The starting design was a 68-residue minibinder, modelled with its first helix lying against the endoribonuclease YbeY from Alphaproteobacteria.

Target sequence: MSVAIDIIVTAPCWDQQAGLDELTQSTVRECVAQTAAPLAPGCELSVNFTDDATIRELNAQWRGMDKPTNVLSFETPGPLARRMALGDIVIAHETVAREAVEQDKSFEAHLTHLLIHGFLHLIGYDHQTPREAEEMEALERRIAAALGLNDPYEGSEPVAETSSKGKSNGDV

Starting binder sequence: PPRYLMFLLLGRRFLRHKGLDSRPAQELLEEFFRERGYDIEELSSDEVLEEFLRYLERKVEEERARRQ

Predicted structure:
Amino acid sequence: MSVAIDIIVTAPCWDQQAGLDELTQSTVRECVAQTAAPLAPGCELSVNFTDDATIRELNAQWRGMDKPTNVLSFETPGPLARRMALGDIVIAHETVAREAVEQDKSFEAHLTHLLIHGFLHLIGYDHQTPREAEEMEALERRIAAALGLNDPYEGSEPVAETSSKGKSNGDV
Amino acid sequence: PPRYLMFLLLGRRFLRHKGLDSRPAQELLEEFFRERGYDIEELSSDEVLEEFLRYLERKVEEERARRQ
């Protein structure tokens, strides 16, 4: 694997999350392995752990939606094999924590699923149609299983809409 | 606060749009704030964000001029 990950924590609510770096590294490694994505050597991405206030402002700036979300992905345009950067994943702690409770998941299991979801958006997956959603969800289930997690869509609502054009609103 | 990550992400996207390595964006952001005497924790102004992007544009042009 040749993906370099820049992990940035900008909110103190993440200070209590042990093993964040290792969880992030292992999750992305598995995403690369399972997708066989044709990534450029030395390709990098950033994963940014922040809070609802910050992601709300980002969502407003890029999407025109003044509300928090659990994950945003900012894809770098162009063919995967030529990208020096995949883009940026941004995850909000409070919304992830709330959703984990609502879905009866551990915080870590839900966080892992959102990392998978964000990564797949960076490499061009989307769920704007039912067929796209089924393909993306099947891949998310496969990656989660390889990481030892339960089916992230067990008992969950159908796929939420998202944008692939440098912005996305992750939903499970 | 939200301003640091917003500045960083926009700076990274600016450099990528220019076809450049985006990893220096954090160092350049910190240099910008240091040179201006700004406190990054107090900034919320769209004007300061525009100043930062113009700063990045100047840095790119200066680097291109040195290579000629």

Along that helix, binder residues Y4, L5 and L8 rested on target T10, N48, T50, T54 and I8, while binder M6, L9, L10 and R13 met a target helix bearing E57, L58, Q61 and W62. The binder's R12 and R16 formed salt bridges with an acidic patch made of target D6, E44 and D88, and in the following loop S22 and R23 reached target E44. Below, residues belong to the binder unless marked as the target's. Every structure and binding outcome described here came from computation, and none was measured.

In the first step, once R12A/L20F was made, the binder was predicted to grip the target more loosely than the reference, meaning the best design so far and here the starting one. R12 had formed salt bridges with target D6 and D88, whereas L20 lay in a loop without a lasting contact. The variant could not be placed reliably. Removing a positive charge from between carboxylates was a plausible cause, although the paired mutations could not be judged separately.

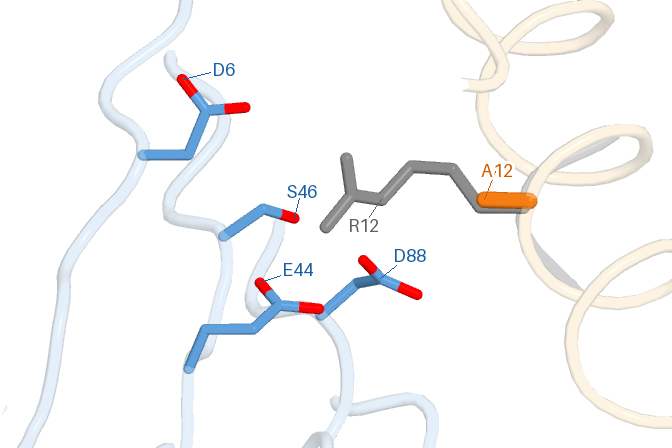
R12A, with the variant laid onto the reference pose, showing the old side chain in gray, the new one in orange and target D6, E44, S46 and D88 in blue. Only one of the repeated predictions is pictured each time, with dashes for its possible hydrogen bonds; the text goes by what most predictions agree on, which may be fewer bonds.

The predicted affinity of the H17E variant, set against the reference, came out about even. Neither histidine nor glutamate at this first-helix position kept hold of the target, which probably explained why the added charge made so little difference. The mutation was not kept.

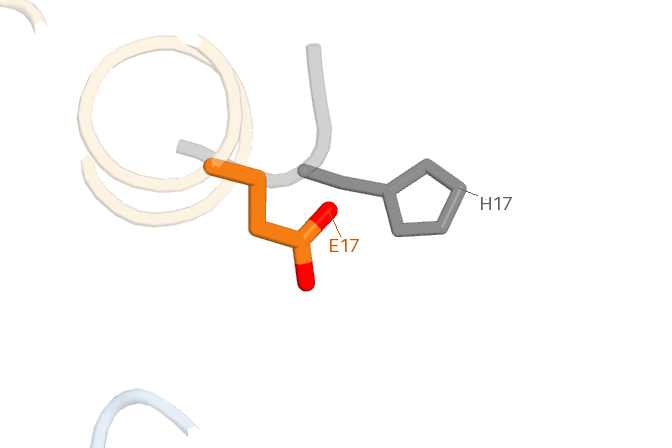
H17E, with no target residue near enough to be drawn.

The thing to know about L8M was that it weakened the modelled interaction. L8 had leaned on I8 in a target strand, and with methionine no dependable pose emerged. A compact, branched leucine may have suited this hydrophobic contact better than a longer, more flexible chain.

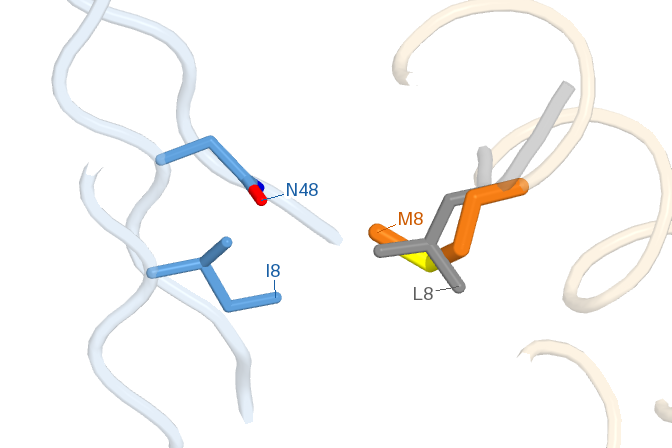
L8M beside target I8 and N48.

With P1M in place, the binder was expected to grip about as tightly as the reference. The N-terminal proline had no consistent partner, while methionine reached target T10, and R16 picked up a contact with target T76. The extra contacts brought no evident benefit, so proline stayed.

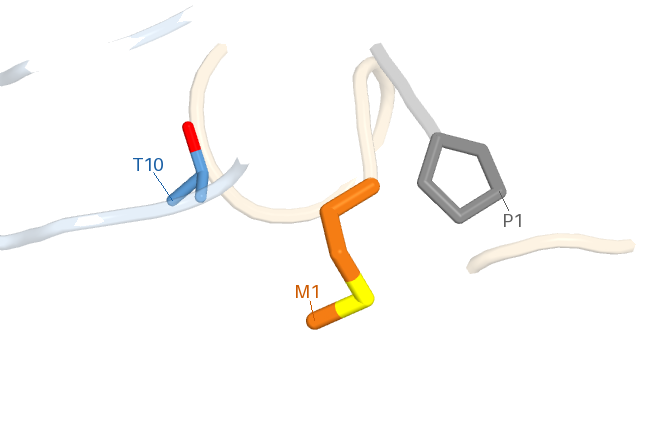
P1M near target T10.

The computed affinity of Y4T/L9M came out behind that of the reference. Y4 had rested on target T10, and L9, in the middle of the helix, on target L58, W62 and D88. The variant's position was uncertain. Either the loss of the aromatic ring or the exchange of leucine for a more flexible chain could have loosened the fit.

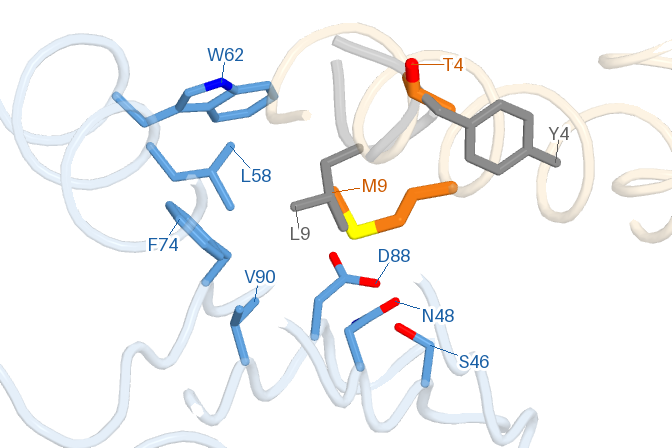
Y4T/L9M, with target residues including N48, L58, W62, F74 and D88.

The next step, L10R/R13M, strengthened the predicted interaction. Both original helix residues had lain against target W62. R10 preserved that contact and added a hydrogen bond to target Q61, while M13 touched target F74 as well as W62. Methionine's pliable, nonpolar chain suits aromatic surfaces, and arginine can lay its stem on a ring while its tip finds a polar partner, so either mutation may have helped. Elsewhere, P1 gained target T10, R16 traded target A85 for T76, and S22 lost its hydrogen bond to target E44. This variant became the reference.

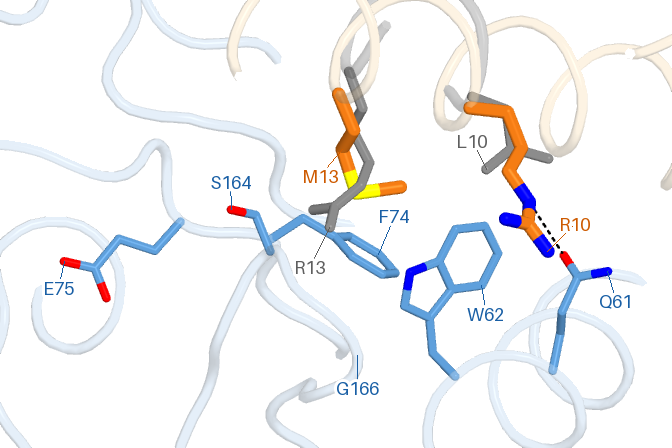
L10R/R13M, with target residues including Q61, W62 and F74.

Once L8M/L9F was made, the binder was predicted to grip far more loosely than the new reference. L8 had only grazed target I8, but L9 had nestled among target L58, F74 and D88. No trustworthy pose was found. A phenyl ring may have been too bulky for that space, though L8M had already been unfavorable alone and could have shared the blame.

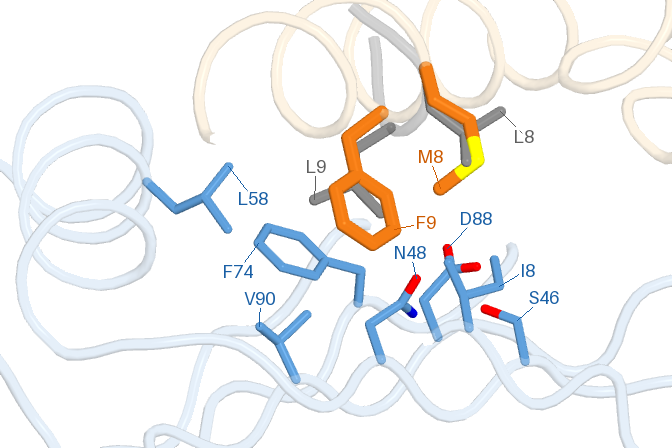
L8M/L9F among target residues including I8, L58, F74 and D88.

Set against the reference, the modelled affinity of L5Y came out far behind. L5 had fitted against target N48, T50 and T54, where a strand meets a helix. The tyrosine variant had no well-defined placement, but the size of the loss suggested that this recess could not accommodate a large, rigid ring with a polar tip.

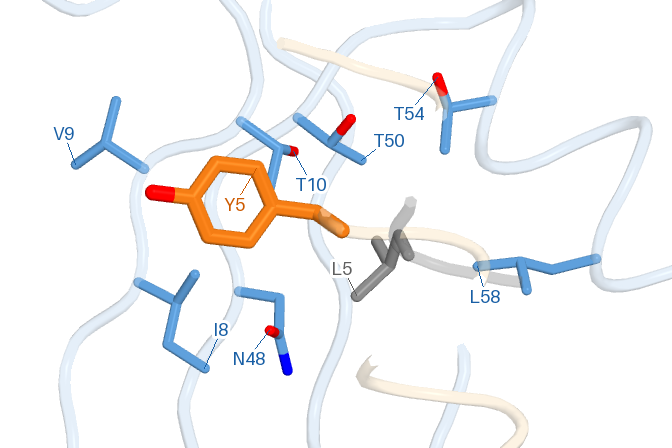
L5Y, with target residues including T10, N48, T50, T54 and L58.

The main point about R10Q was that it weakened the computed interaction. Glutamine still lay on target W62 but lacked arginine's hydrogen bond to target Q61. M13 also slipped off target F74, while P2 gained a contact with target E57. The longer, charged arginine seemed to support this part of the interface better, and it was retained.

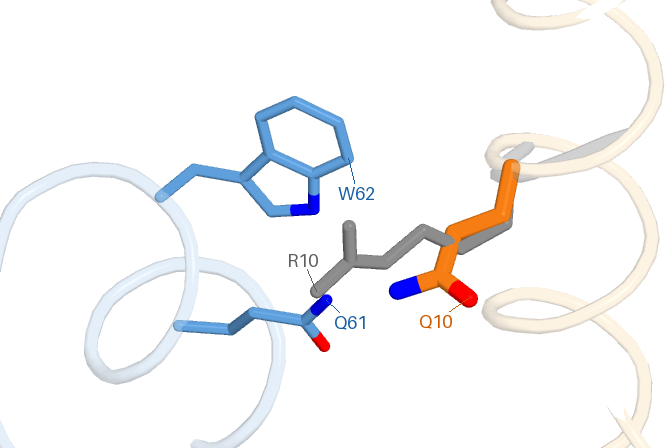
R10Q beside target Q61 and W62.

Carrying L5F/H17S, the binder was expected to hold the target more loosely than the reference did. L5 had sat against target N48, T50 and T54, and H17 in this reference touched target P77. The new contacts could not be assigned with confidence. Another loss with a ring at position 5 was consistent with crowding, although the serine's contribution remained unknown.

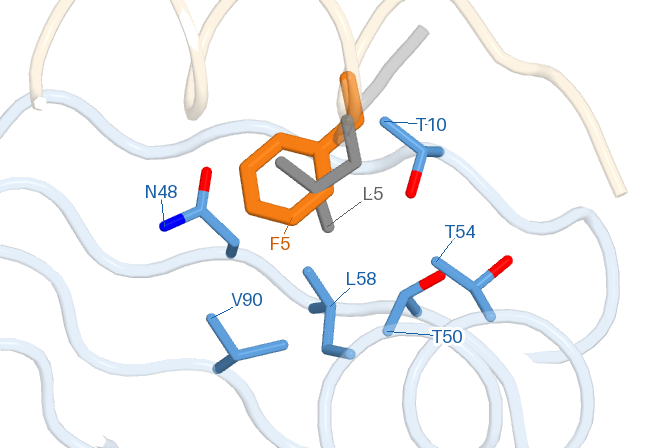
L5F amid target T10, N48, T50, T54, L58 and V90.

The predicted affinity of L20F alone came out ahead of the reference. Leucine in this loop had made no persistent contact, and phenylalanine just brushed target M84. Meanwhile P1 left target T10, and R10 lost its hydrogen bond to target Q61. Aromatic rings pair well with methionine, but so light a touch did not fully explain the gain. L20F was carried forward, and its result pointed to R12A as the likelier liability in the first step.

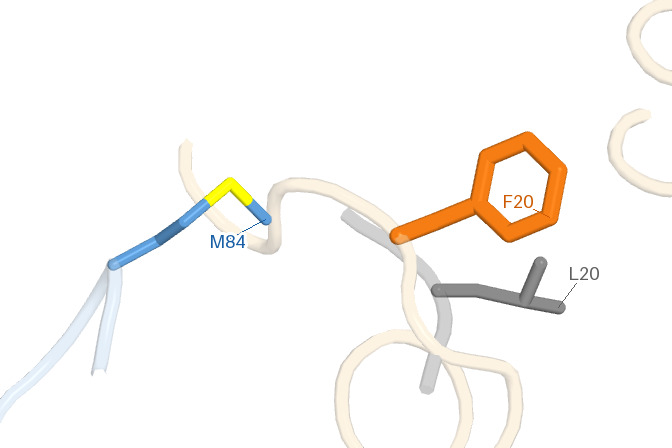
L20F near target M84.

The pair R3G/I40P left the modelled interaction essentially unchanged. R3, just before the first helix, had lain against target E57 and formed a salt bridge with it, whereas glycine scarcely reached it. Loop position 40 had no regular target contact with either side chain. The salt bridge appeared dispensable, as bridges exposed to water often are, and the reference stood.

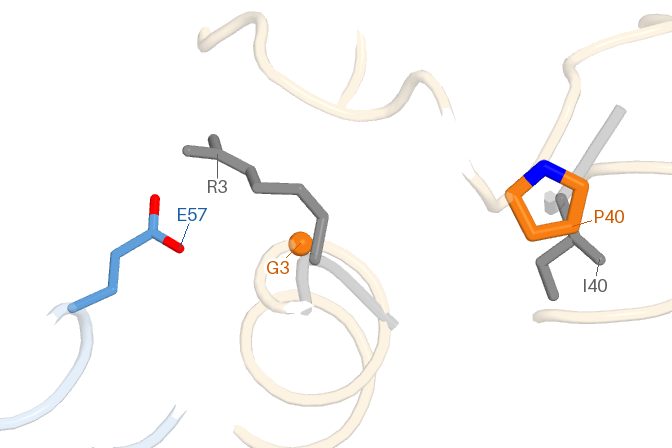
R3G/I40P, with target E57.

Once R12Q/R16A was made, the predicted grip was far looser than that of the reference. R12 had formed salt bridges with target D6 and D88 and a hydrogen bond with target S46. A helical turn away, R16 had also paired with target D88 while lying across target A85 and G87. The variant found no reliable seat. Neither glutamine nor alanine is charged, so the acidic patch had probably lost its complement.

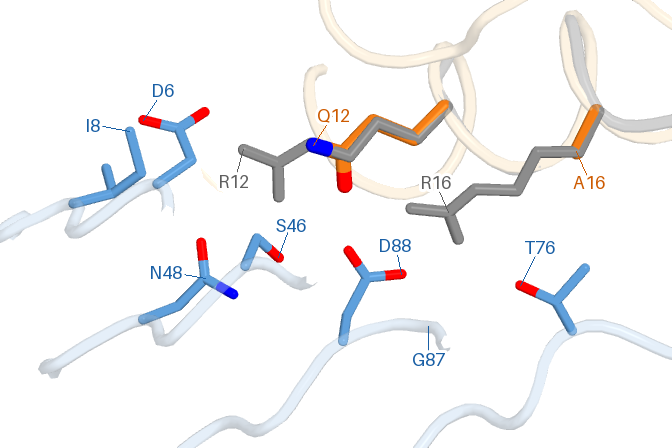
R12Q/R16A, with the variant laid onto the reference pose, near target residues including D6, S46, G87 and D88.

For G19W/Q26K, the computed affinity came out far behind the reference. G19, in the loop, had skimmed target M84, and Q26, in the second helix, had skimmed target I8. These faint contacts did not account for the loss, and the variant's pose was unresolved. Glycine permits backbone turns that tryptophan resists, so a distorted loop was one possibility, but the lysine was not tested separately.

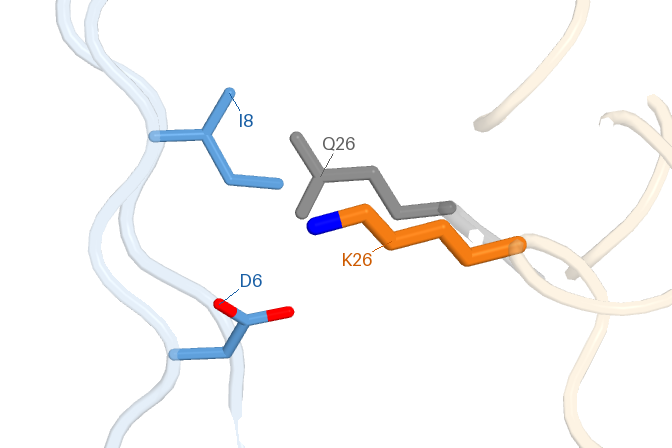
Q26K near target D6 and I8.

The thing to know about P2L was that it greatly weakened the predicted interaction. Proline, near the N-terminus, had lightly touched target T54 and E57, and leucine did much the same while also grazing target A53. The contacts offered no clear explanation for so large an effect.

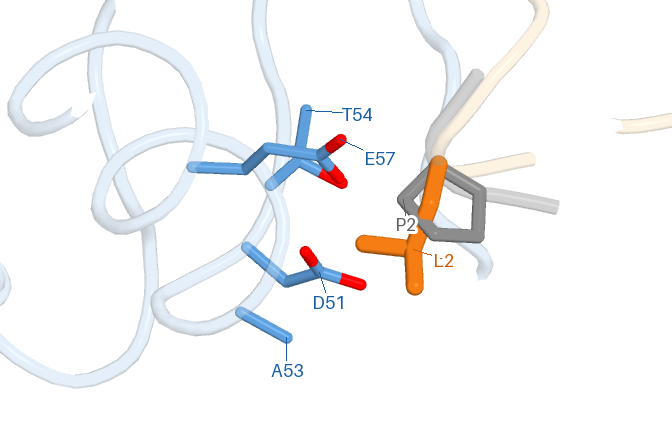
P2L beside target D51, A53, T54 and E57.

With P2N/H17E made, the binder was expected to grip more tightly than the reference. N2 lightly touched target T10 and T54, in place of proline's T54 and E57, and P1 settled on target A53. Position 17 had no stable partner before or after. Since H17E had been neutral in the starting design, asparagine was the likelier contributor, though it was not isolated here. A small polar residue may have suited the approach to the helix better than proline or leucine. Both mutations entered the reference.

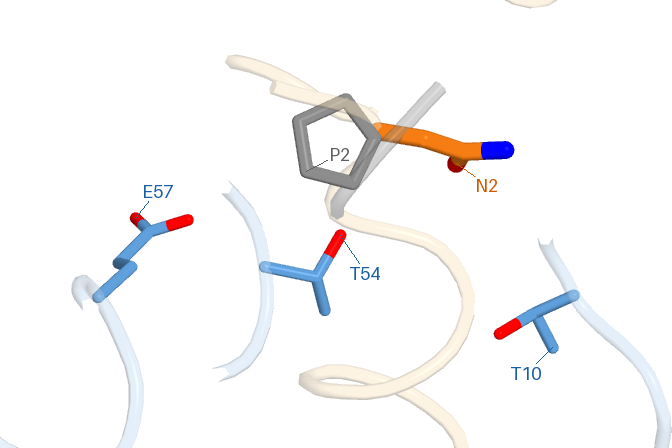
P2N beside target T10, T54 and E57.

The modelled affinity of L9I, set against this reference, came out behind. Isoleucine kept leucine's contacts with target L58 and F74 but not with target D88. Along the helix, Y4, L5 and L8 also lost target T10, V90 and I8, respectively. Isoleucine has the same volume as leucine but branches nearer the backbone, so shape alone may have altered how the helix sat.

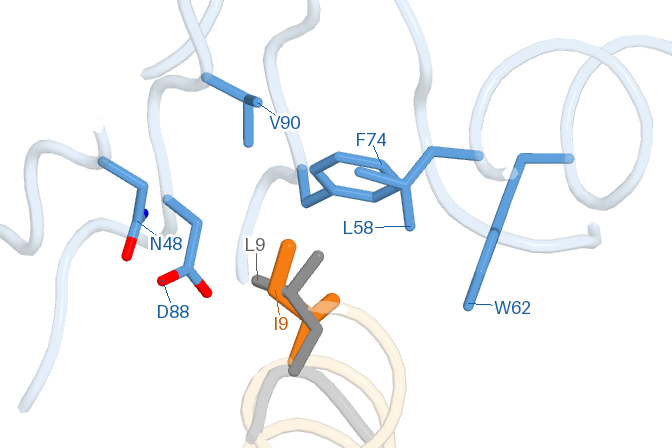
L9I among target N48, L58, W62, F74, D88 and V90.

The effect of D21S was to strengthen the computed interaction. The loop aspartate had placed its negative charge close to target E44, and serine replaced that likely repulsion with a hydrogen bond. The neighboring loop residues engaged as well: the S22 backbone bonded to target E44, and R23 reached target A4. R12 gained packing against target S46 while giving up its salt bridge with target D6. The variant became the reference.

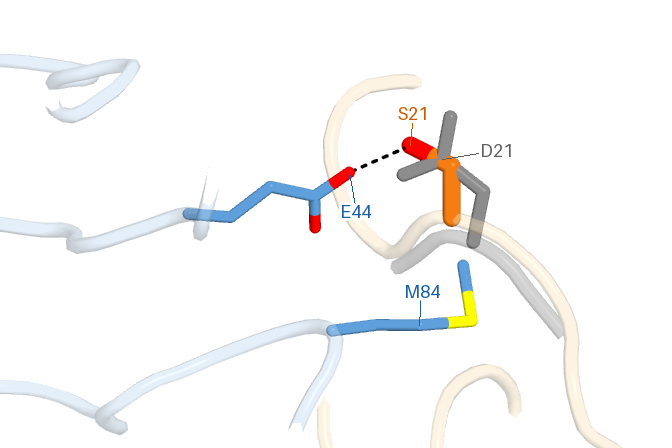
D21S near target E44 and M84.

Once R23M was made, the binder was predicted to grip far more loosely than the reference. From the loop, R23 had stretched across target A4, D6 and E44, forming a salt bridge with that aspartate, whereas methionine held on to nothing. At the N-terminal end, N2 gained hydrogen bonds to target T10 and T54, but R3 lost target E57 and Y4 lost target T10. An uncharged chain was apparently a poor substitute on this acidic surface.

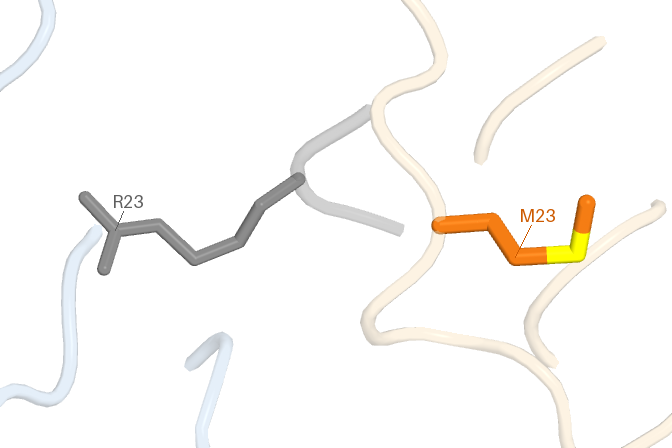
R23M, with the old binder laid onto the new pose and no target residue near enough to be drawn.

The best design of the series therefore carried P2N/L10R/R13M/H17E/L20F/D21S. Its predicted binding ranked far above that of the start, and its interface was modelled with confidence.

Final binder sequence: PNRYLMFLLRGRMFLREKGFSSRPAQELLEEFFRERGYDIEELSSDEVLEEFLRYLERKVEEERARRQ

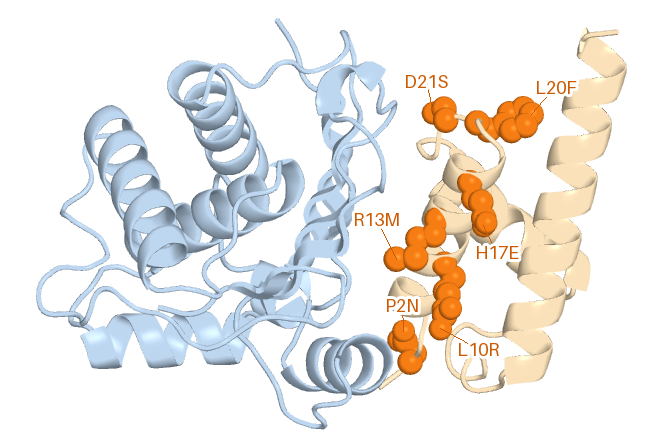
The final complex, with the target in pale blue, the binder in pale orange and the side chains that differ from the start as orange spheres.

Against YbeY, the predictions favored a helix with closely fitted leucines: L5 against target N48, T50 and T54, L8 against target I8, and L9 against target L58, F74 and V90. Variants with aromatic rings at 5 or 9, methionine at 8 or 9, or isoleucine at 9 all fell behind, although some carried another mutation. Around target W62 and F74, the preferred pairing was R10 with M13, and glutamine served less well at 10.

On the acidic side of the site, the predictions favored arginines, with R12 and R16 paired to target D88 and R23 to target D6, and they disfavored replacing them with neutral residues. Near target E44 they preferred a small hydrogen-bonding residue, serine, to a negative charge at 21. At the margins, where the reasons were less clear, they favored phenylalanine at 20 and asparagine at 2 (tested alongside E17), and argued against leucine at 2 and the combination of W19 with K26.